# Swapping loop residues in an antibody against Tim50

The target is mitochondrial import inner membrane translocase subunit Tim50 from Dictyostelium discoideum.

Target sequence: PGGKKYTLVIDIDALTEITKTSKYPTLYKRAGLDFFLDHLRKDYEIYLYFNGNIPQNKYEQLQFKIDTNGKYFTGLLYPETGIKERNQFSKKIEMLDRDPSKVIFIDAASPYDHPNVINIGKFKSNSKDKLLIELLPVLESF

Starting antibody Fv, numbered sequentially along each chain: VH: EVQLVESGGGLVQPGGSLRLSCAASGFTFSSYSMNWVRQAPGKGLEWVSYISSSGSWIYYADSVKGRFTISRDNAKNSLSLQMNSLRDEDTAVYYCARETIEYDSYGMDVWGQGTTVTVSS VL: DIQMTQSPSSVSASVGDRVTITCRASQGISSWLAWYQQKPGKAPKFLIYAASSLQSGVPSRFSGSGSGTDFTLTISSLQPEDFATYYCQQANSFPYTFGGGTKVEIK

Co-folded model of the target and the binder:
């Protein structure tokens, strides 16, 4: 909660998967998600990035499911309609008005060409990976 | 019974103001995003504005930006639309409509009966 | 803004007829499209969400299909209570936009 100059931008697909069931889609969190966010929020501003596959009217609901008490995320980033996801991501990063060397991107699948991009893959709810926990030492070394 | 009831419509001159209200009952109002949708006489539906369940996210149609203000009072289960600088083209029936809360359910599942706004010189 | 083009603007049909209404989005909207039915003097009624899923209480003669930009609402056997105006609406992004409507009227 104390403001550091470092910024973390995280694709929602790196953190969660929403699977379809009969009536209620189920949101699954990647292993260690709450520990990861709670630990990093001390040193990072954290932005949650919505890709173009989620309609805008669901953003607040999804943010609430991940961050029920509003303690993790500094804000949201999302694409403009009609612009490719990659271009949207690049434009949103430019609009943050932050030192690029202090902005780190955790991306799910995009081969986005930014010097500080860490691609950890799209989370699948049947995965037992611990990539978020394994990433902590890397992010703490900055 | 889930119910939305609009009020506040009436006759107003161009440049005037009106405040529309929508009273919600029969559901947990604070859990739902809300919309205003209007329909000019003999015309189709036009979305006007959206407000998220907490009130933190607000969007407007370009035709009303800067003139209309959507707000909600979750303690009173009410939705409001403050309409300023009204124009002839704002003449319509105004509906309040509840947004669905299911991830895969996209649309407005409960509508009020509407309140009529007539802007006439 | 995503323009929704609905056709036909009206259709004249008899009870028992199969009626097909189309809706085209100016940009891809995945399956984030809803259909509404509106009778004169009444508020719209929610029929179909996510392009093809029927809202609870909607008769099975209504069906929706499509994804991307091209969508269809079908009434397999028109009933007297189905004479109404039908609207599509994209829910992909703000501003939400509706099609122009299709009036289904008795022949």
């Amino acid at each position: 909660p104390g403001g550091k100059k470092y910024t973390l931008v995280i694709d929602i697909d790196a953190l969660t998967e929403i699977t379809k069931t009969s009536k209620y889609p189920t949101l699954y969190k990647r292993a260690g998600l709450d520990f990861f966010l709670d630990h990093l929020r001390k040193d990072y501003e954290i932005y949650l990035y919505f890709n173009g596959n989620i309609p805008q009217n669901k953003y607040e609901q999804l943010q609430f499911k991940i961050d029920t008490n509003g303690k993790y995320f500094t804000g949201l980033l999302y694409p403009e309609t009609g612009i490719k996801e990659r271009n949207q991501f690049s434009k949103k990063i430019e609009m943050l008005d932050r030192d690029p060397s202090k902005v780190i991107f955790i991306d799910a699948a995009s081969p986005y060409d930014h010097p500080n991009v860490i691609n950890i893959g799209k989370f699948k709810s049947n995965s037992k990976d611990k990539l978020l926990i394994e990433l902590l030492p890397v992010l703490e070394s900055f | 019974e889930v119910q939305l009831v609009e009020s506040g419509g009436g006759l107003v001159q161009p440049g005037g103001s009106l405040r529309l209200s929508c009273a919600a009952s029969g559901f947990t109002f604070s859990s739902y995003s809300m919309n205003w949708v209007r329909q000019a006489p003999g015309k189709g539906l036009e979305w006007v504005s959206y407000i998220s369940s907490s009130g933190s996210w607000i969007y407007y149609a370009d035709s009303v930006k800067g003139r209309f203000t959507i707000s909600r009072d979750n303690a009173k289960n009410s939705l409001s639309l403050q309409m300023n600088s009204l124009r002839d083209e704002d003449t319509a029936v105004y509906y309040c409509a509840r947004e669905t809360i299911e991830y895969d359910s996209y649309g407005m599942d409960v509508w009020g009966q509407g309140t009529t706004v007539t802007v006439s010189s | 803004d995503i323009q929704m083009t609905q056709s036909p603007s009206s259709v004249s049909a008899s009870v028992g007829d199969r009626v097909t209404i189309t809706c085209r989005a100016s940009q891809g909207i995945s399956s984030w499209l809803a259909w509404y039915q509106q009778k004169p003097g009444k508020a719209p009624k929610f029929l179909i969400y996510a392009a093809s899923s029927l809202q609870s209480g909607v008769p099975s003669r209504f069906s929706g299909s499509g994804s991307g930009t091209d969508f269809t609402l079908t009434i397999s056997s028109l009933q007297p209570e189905d004479f109404a105006t039908y609207y599509c609406q994209q829910a992909n992004s703000f501003p939400y936009t509706f099609g122009g409507g299709t009036k289904v009227e008795i022949k």

Every structure and outcome here is a computed prediction, and none has been confirmed by experiment.

## Heavy W57Y and I101W, light N92H

Do these swaps damage the interface? No, predicted binding stays as poor as for the starting design, our first reference. One heavy loop gives up a tryptophan, another gains one, and a light-chain amide becomes histidine. Neither antibody docks convincingly, so there are no reliable contacts to compare, and the swaps are dropped.

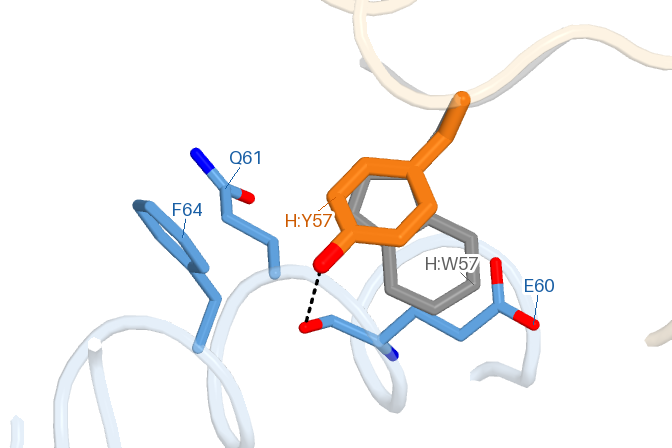
Heavy W57Y near target E60, Q61 and F64, with the old binder laid onto the new pose, the old side chain gray, the new one orange and target residues blue. Throughout, dashed lines are the polar contacts of just the one model drawn; the text counts only contacts that most of the models share.

## Heavy S54K, light S93E

Will these swaps let the antibody engage Tim50 more strongly? No, it is predicted to do just as poorly. Replacing two small serines with long, charged side chains leaves its placement uncertain, and the reference stands.

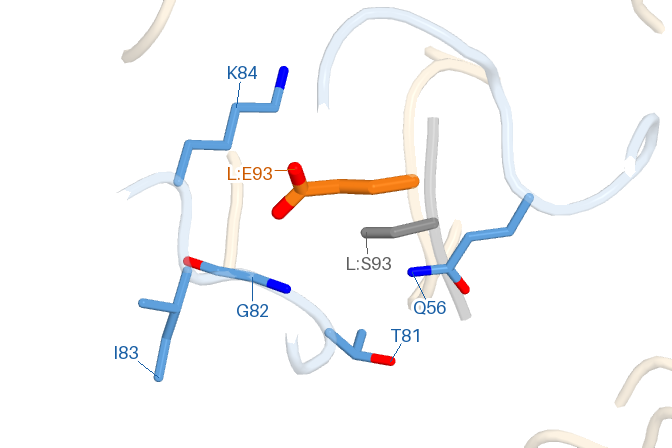
Light S93E with target Q56, T81, G82, I83 and K84.

## Heavy S52K and S56Y, light W32N

Is it true that this trio would leave binding unaffected? Yes, predicted binding remains equally poor. Adding charge and bulk to CDR-H2 while removing an aromatic side chain from CDR-L1 yields no trustworthy complex, and nothing is kept.

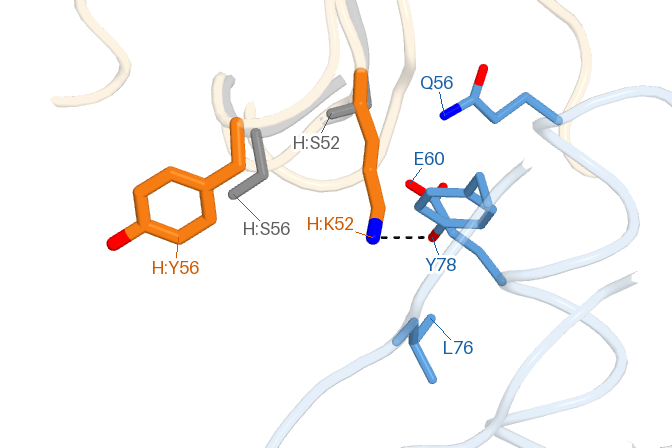
Heavy S52K and S56Y near target Q56, E60, L76 and Y78, with the old binder laid onto the new pose.

## Heavy S33N, W57Y and I101V

Is binding lower or higher after these swaps? Neither: the prediction is essentially as poor as before. Heavy 33 gains an amide, while heavy 57 and 101 shrink. The docking remains too uncertain to interpret, but this mutant nonetheless becomes the reference, and all three swaps carry forward.

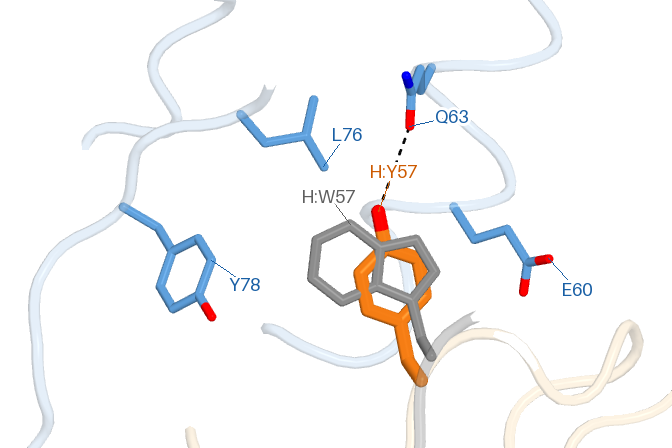
Heavy W57Y with target E60, Q63, L76 and Y78.

## Heavy N33S and Y103W, light S30Y

Does this combination strengthen, weaken or preserve binding? By this estimate, it preserves the same poor showing. Serine returns to CDR-H1, and CDR-H3 and CDR-L1 gain aromatic surface, without the antibody settling anywhere definite. The reference is unchanged.

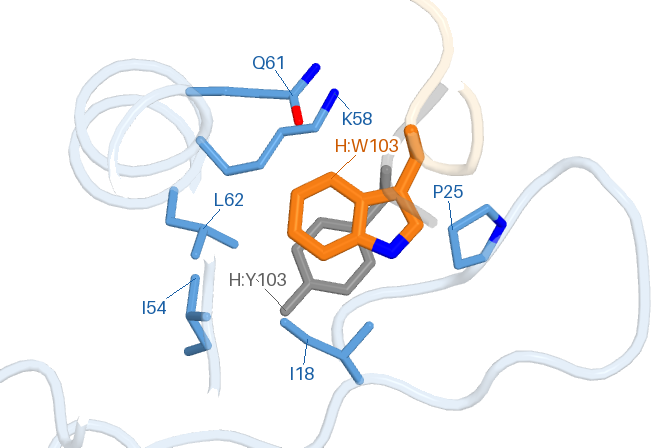
Heavy Y103W with target I18, P25, I54, K58, Q61 and L62.

## Heavy N33E, Y50N, Y59L, Y103M and D104Q

Is this mutant going to bind worse? No, it is expected to fare about as poorly. It removes three tyrosine rings and moves a negative charge from CDR-H3 to CDR-H1. No dependable binding mode emerges, and the swaps are discarded.

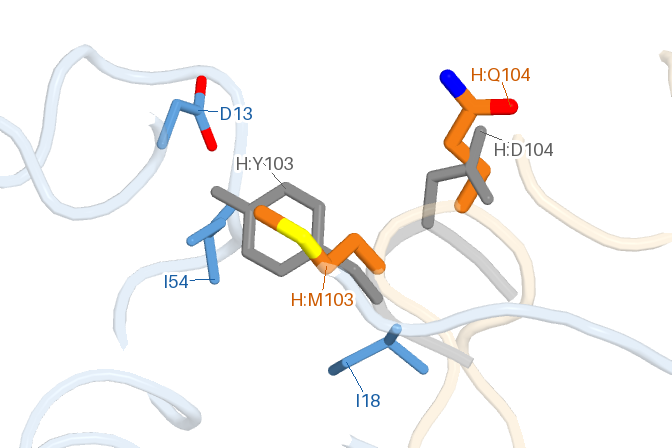
Heavy Y103M and D104Q near target D13, I18 and I54, with the old binder laid onto the new pose.

## Heavy V101I, E102D and Y103W, light S30Y and S93R

Does this set of swaps damage the interface? No, predicted binding improves greatly. The mutant takes up a defined position on Tim50 and becomes the reference.

In CDR-H3, heavy W103 lies against target I18, K20, P25, K58 and L62. A broad indole suits this mixture of hydrophobic side chains and the carbon stems of lysines. Heavy D102 forms a salt bridge with target K23 and hydrogen-bonds through its backbone to target K58. The restored heavy I101 only grazes that same K58.

Light Y30 rests on target G52 and N53, hydrogen-bonding to the glycine's backbone. Light R93 lies along target Q56 and donates a hydrogen bond to the backbone of target I54.

No single swap can take the credit. Heavy Y103W and light S30Y did not help earlier, alongside heavy N33S, so any benefit from them seems to depend on the surrounding sequence.

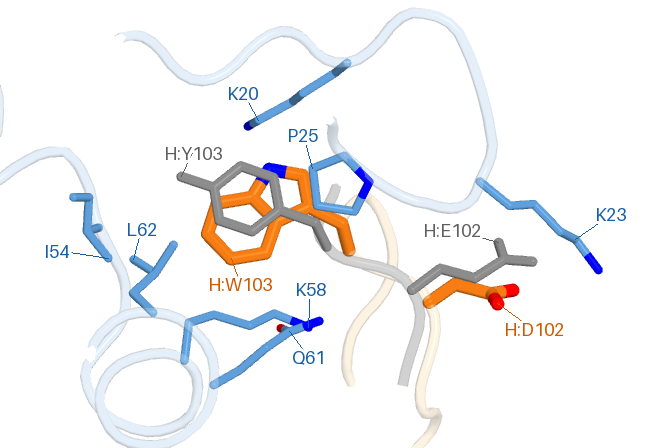
Heavy Y103W and E102D with target K20, K23, P25, I54, K58, Q61 and L62.

## Heavy N33S, M108F and V110Y

Will these swaps tighten the antibody's hold? No, predicted binding is slightly weaker, and the reference stays. Heavy N33 brushes target N57 and E60, whereas the shorter serine makes no consistent contact. Heavy Y50 also loses its packing against target N57.

Thinner coverage of that asparagine may explain the dip. However, heavy 108 and 110, off the interface before and after, could be acting indirectly on the shape of CDR-H3.

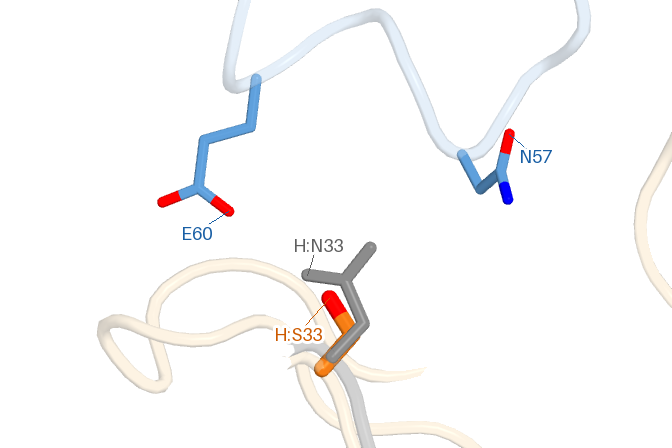
Heavy N33S with target N57 and E60.

## Heavy S53Y

Would heavy S53Y leave binding unaffected? No, predicted binding rises, and this mutant is the new reference. The serine scarcely reaches E60 on the target's helix, while tyrosine packs against it. Because the swap comes alone, the gain belongs to it, probably because the ring spans a gap and covers the carbon portion of the glutamate.

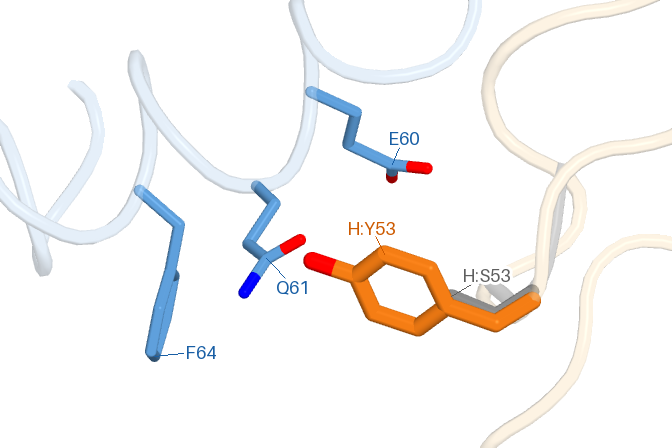
Heavy S53Y with target E60, Q61 and F64.

## Heavy I58T and I101V

Is binding lower or higher with this pair? Neither, according to the prediction, so the reference stands. Heavy 58 has no lasting contact in either form. Valine at heavy 101 skims target K58 and Q61, much as isoleucine skims K58.

Elsewhere, heavy D104 gains a salt bridge with target K20. Against that, heavy Y57 loses its hydrogen bond to target Q63 and its packing with target L76, and heavy Y106 leaves target P55. These shifts may cancel out.

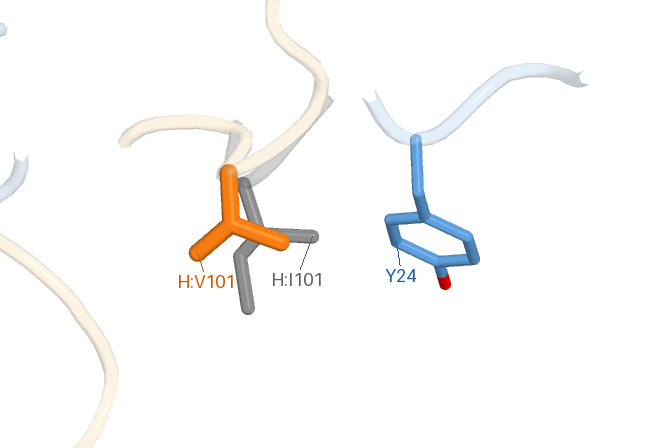
Heavy I101V with target Y24.

## Light G28R

What is the best estimate for light G28R: stronger, weaker or preserved binding? Preserved, by this calculation, and the swap is not kept. Neither glycine nor arginine makes steady contact with Tim50, which may be why so different a side chain matters so little. Light Q27 and N92 gain hydrogen bonds to the backbones of target G82 and G52, respectively, with no evident benefit.

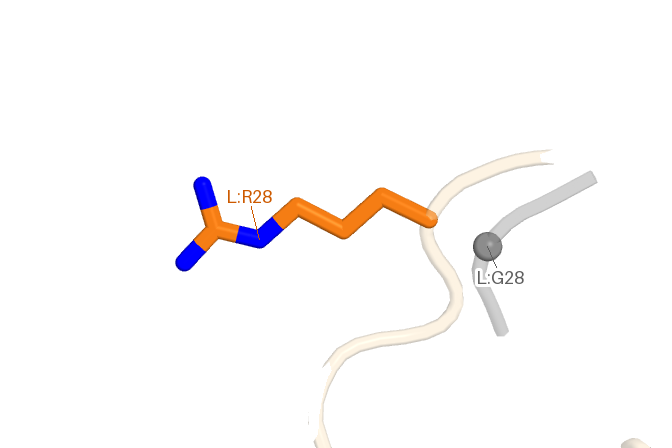
Light G28R, with no target residue close enough to draw.

## Heavy I101T, light A91Y

Will this mutant bind worse? No, about equally in the prediction, and the reference remains. Light A91 only brushes target P55 and N57, while tyrosine sits against the proline, a common partner for aromatic rings. Heavy 101 trades a faint touch on target K58 for a backbone hydrogen bond to target Q61.

Heavy W103 adds a backbone hydrogen bond to target K58, and heavy D104 pairs with target K20. But heavy Y50 comes off target N57, and heavy Y106 off target P55 and K58, so the new contacts appear merely to replace old ones.

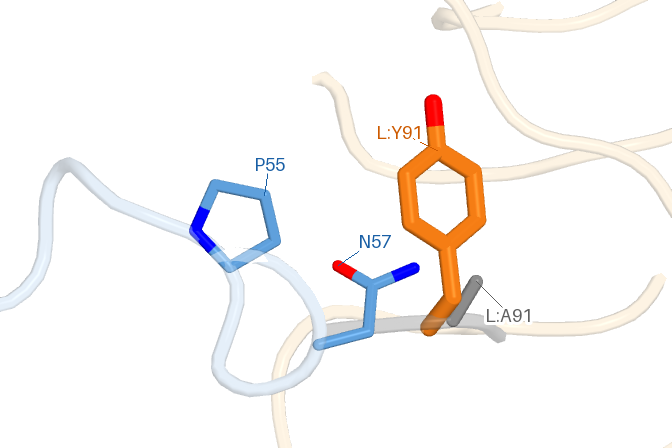
Light A91Y with target P55 and N57.

## Heavy I58T, light Y30R

Do these two swaps harm the interface? No, binding is predicted to hold, though neither is carried forward. Heavy 58 again stays out of contact. Where light Y30 covers target G52 and N53, arginine keeps the packing on N53 and hydrogen-bonds to both, suggesting that this target loop accepts either a ring or a long polar donor.

Light W32 also picks up packing with target N53 and I54, while light R93 moves its hydrogen bond from the backbone of target I54 to that of P79.

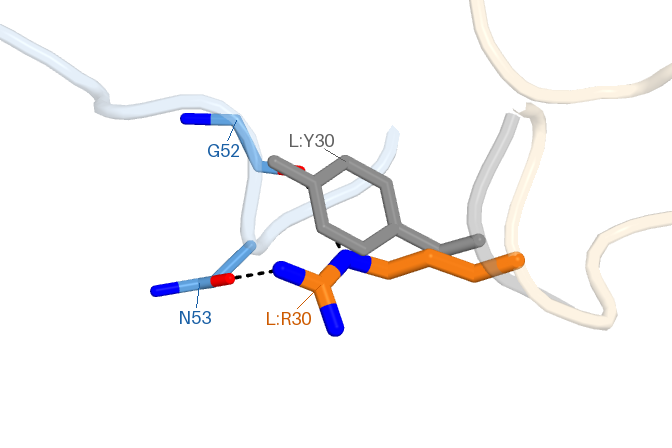
Light Y30R with target G52 and N53.

## Heavy Y106L, light W32G

Will these swaps let the antibody engage more strongly? No, about as strongly by this prediction, so the reference is retained. Leucine at heavy 106 keeps tyrosine's contact with target P55 but loses K58. Glycine at light 32 gives up both tryptophan's packing on target P55 and its hydrogen bond to the backbone of target N53.

Heavy Y53 gains contact with target Q61, and light Q27 a hydrogen bond to the backbone of target G82. Even so, the contacts do not fully explain why losing so much aromatic surface is tolerated.

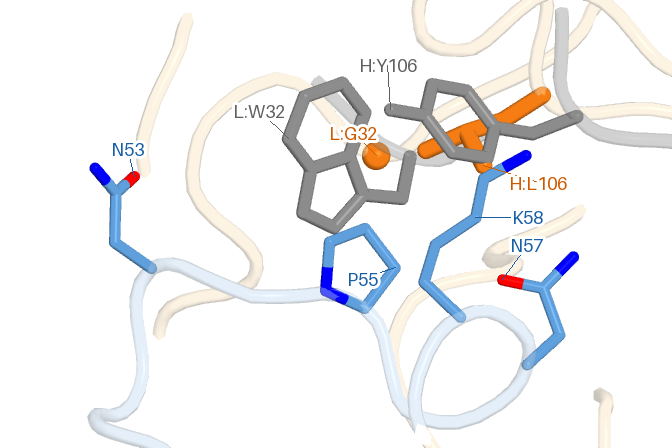
Heavy Y106L and light W32G with target N53, P55, N57 and K58.

## The resulting antibody

The best design overall is the reference established by heavy S53Y. It differs from the start by heavy S33N, S53Y, W57Y, E102D and Y103W, plus light S30Y and S93R. Its predicted binding is far better than the starting antibody's, with moderate confidence in the interface.

Final sequence: VH: EVQLVESGGGLVQPGGSLRLSCAASGFTFSSYNMNWVRQAPGKGLEWVSYISYSGSYIYYADSVKGRFTISRDNAKNSLSLQMNSLRDEDTAVYYCARETIDWDSYGMDVWGQGTTVTVSS VL: DIQMTQSPSSVSASVGDRVTITCRASQGIYSWLAWYQQKPGKAPKFLIYAASSLQSGVPSRFSGSGSGTDFTLTISSLQPEDFATYYCQQANRFPYTFGGGTKVEIK

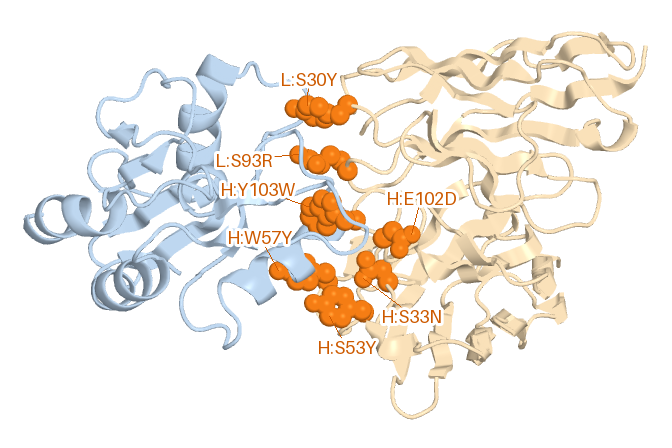
The whole final complex, with Tim50 pale blue, the antibody pale orange and side chains that differ from the start as orange spheres.

## What Tim50 wants from a binder

The predictions favor rings and hydrogen-bonding groups around the target helix running from Q56 to F64. Tyrosine at heavy 53, against target E60, is the only individually demonstrated gain. Heavy S52 and S54 hydrogen-bond to that glutamate, and heavy Y57 reaches target E60, Q63 and L76. Target Q56 and N57 are enclosed by heavy N33, Y50, Y59 and E99 and light N92, R93, F94 and Y96.

Beside the helix, the favored design puts a large aromatic at heavy 103 and a short acid at heavy 102, facing target K23. These arrive together with light Y30 and R93, so their separate worth is unknown. Light 30 appears to accept either tyrosine or arginine against target G52 and N53.

The predictions argue mildly against shortening heavy N33 while enlarging heavy 108 and 110. They show no reward for the swaps tried at noncontacting heavy 58 and light 28, or for reshuffling rings around target P55.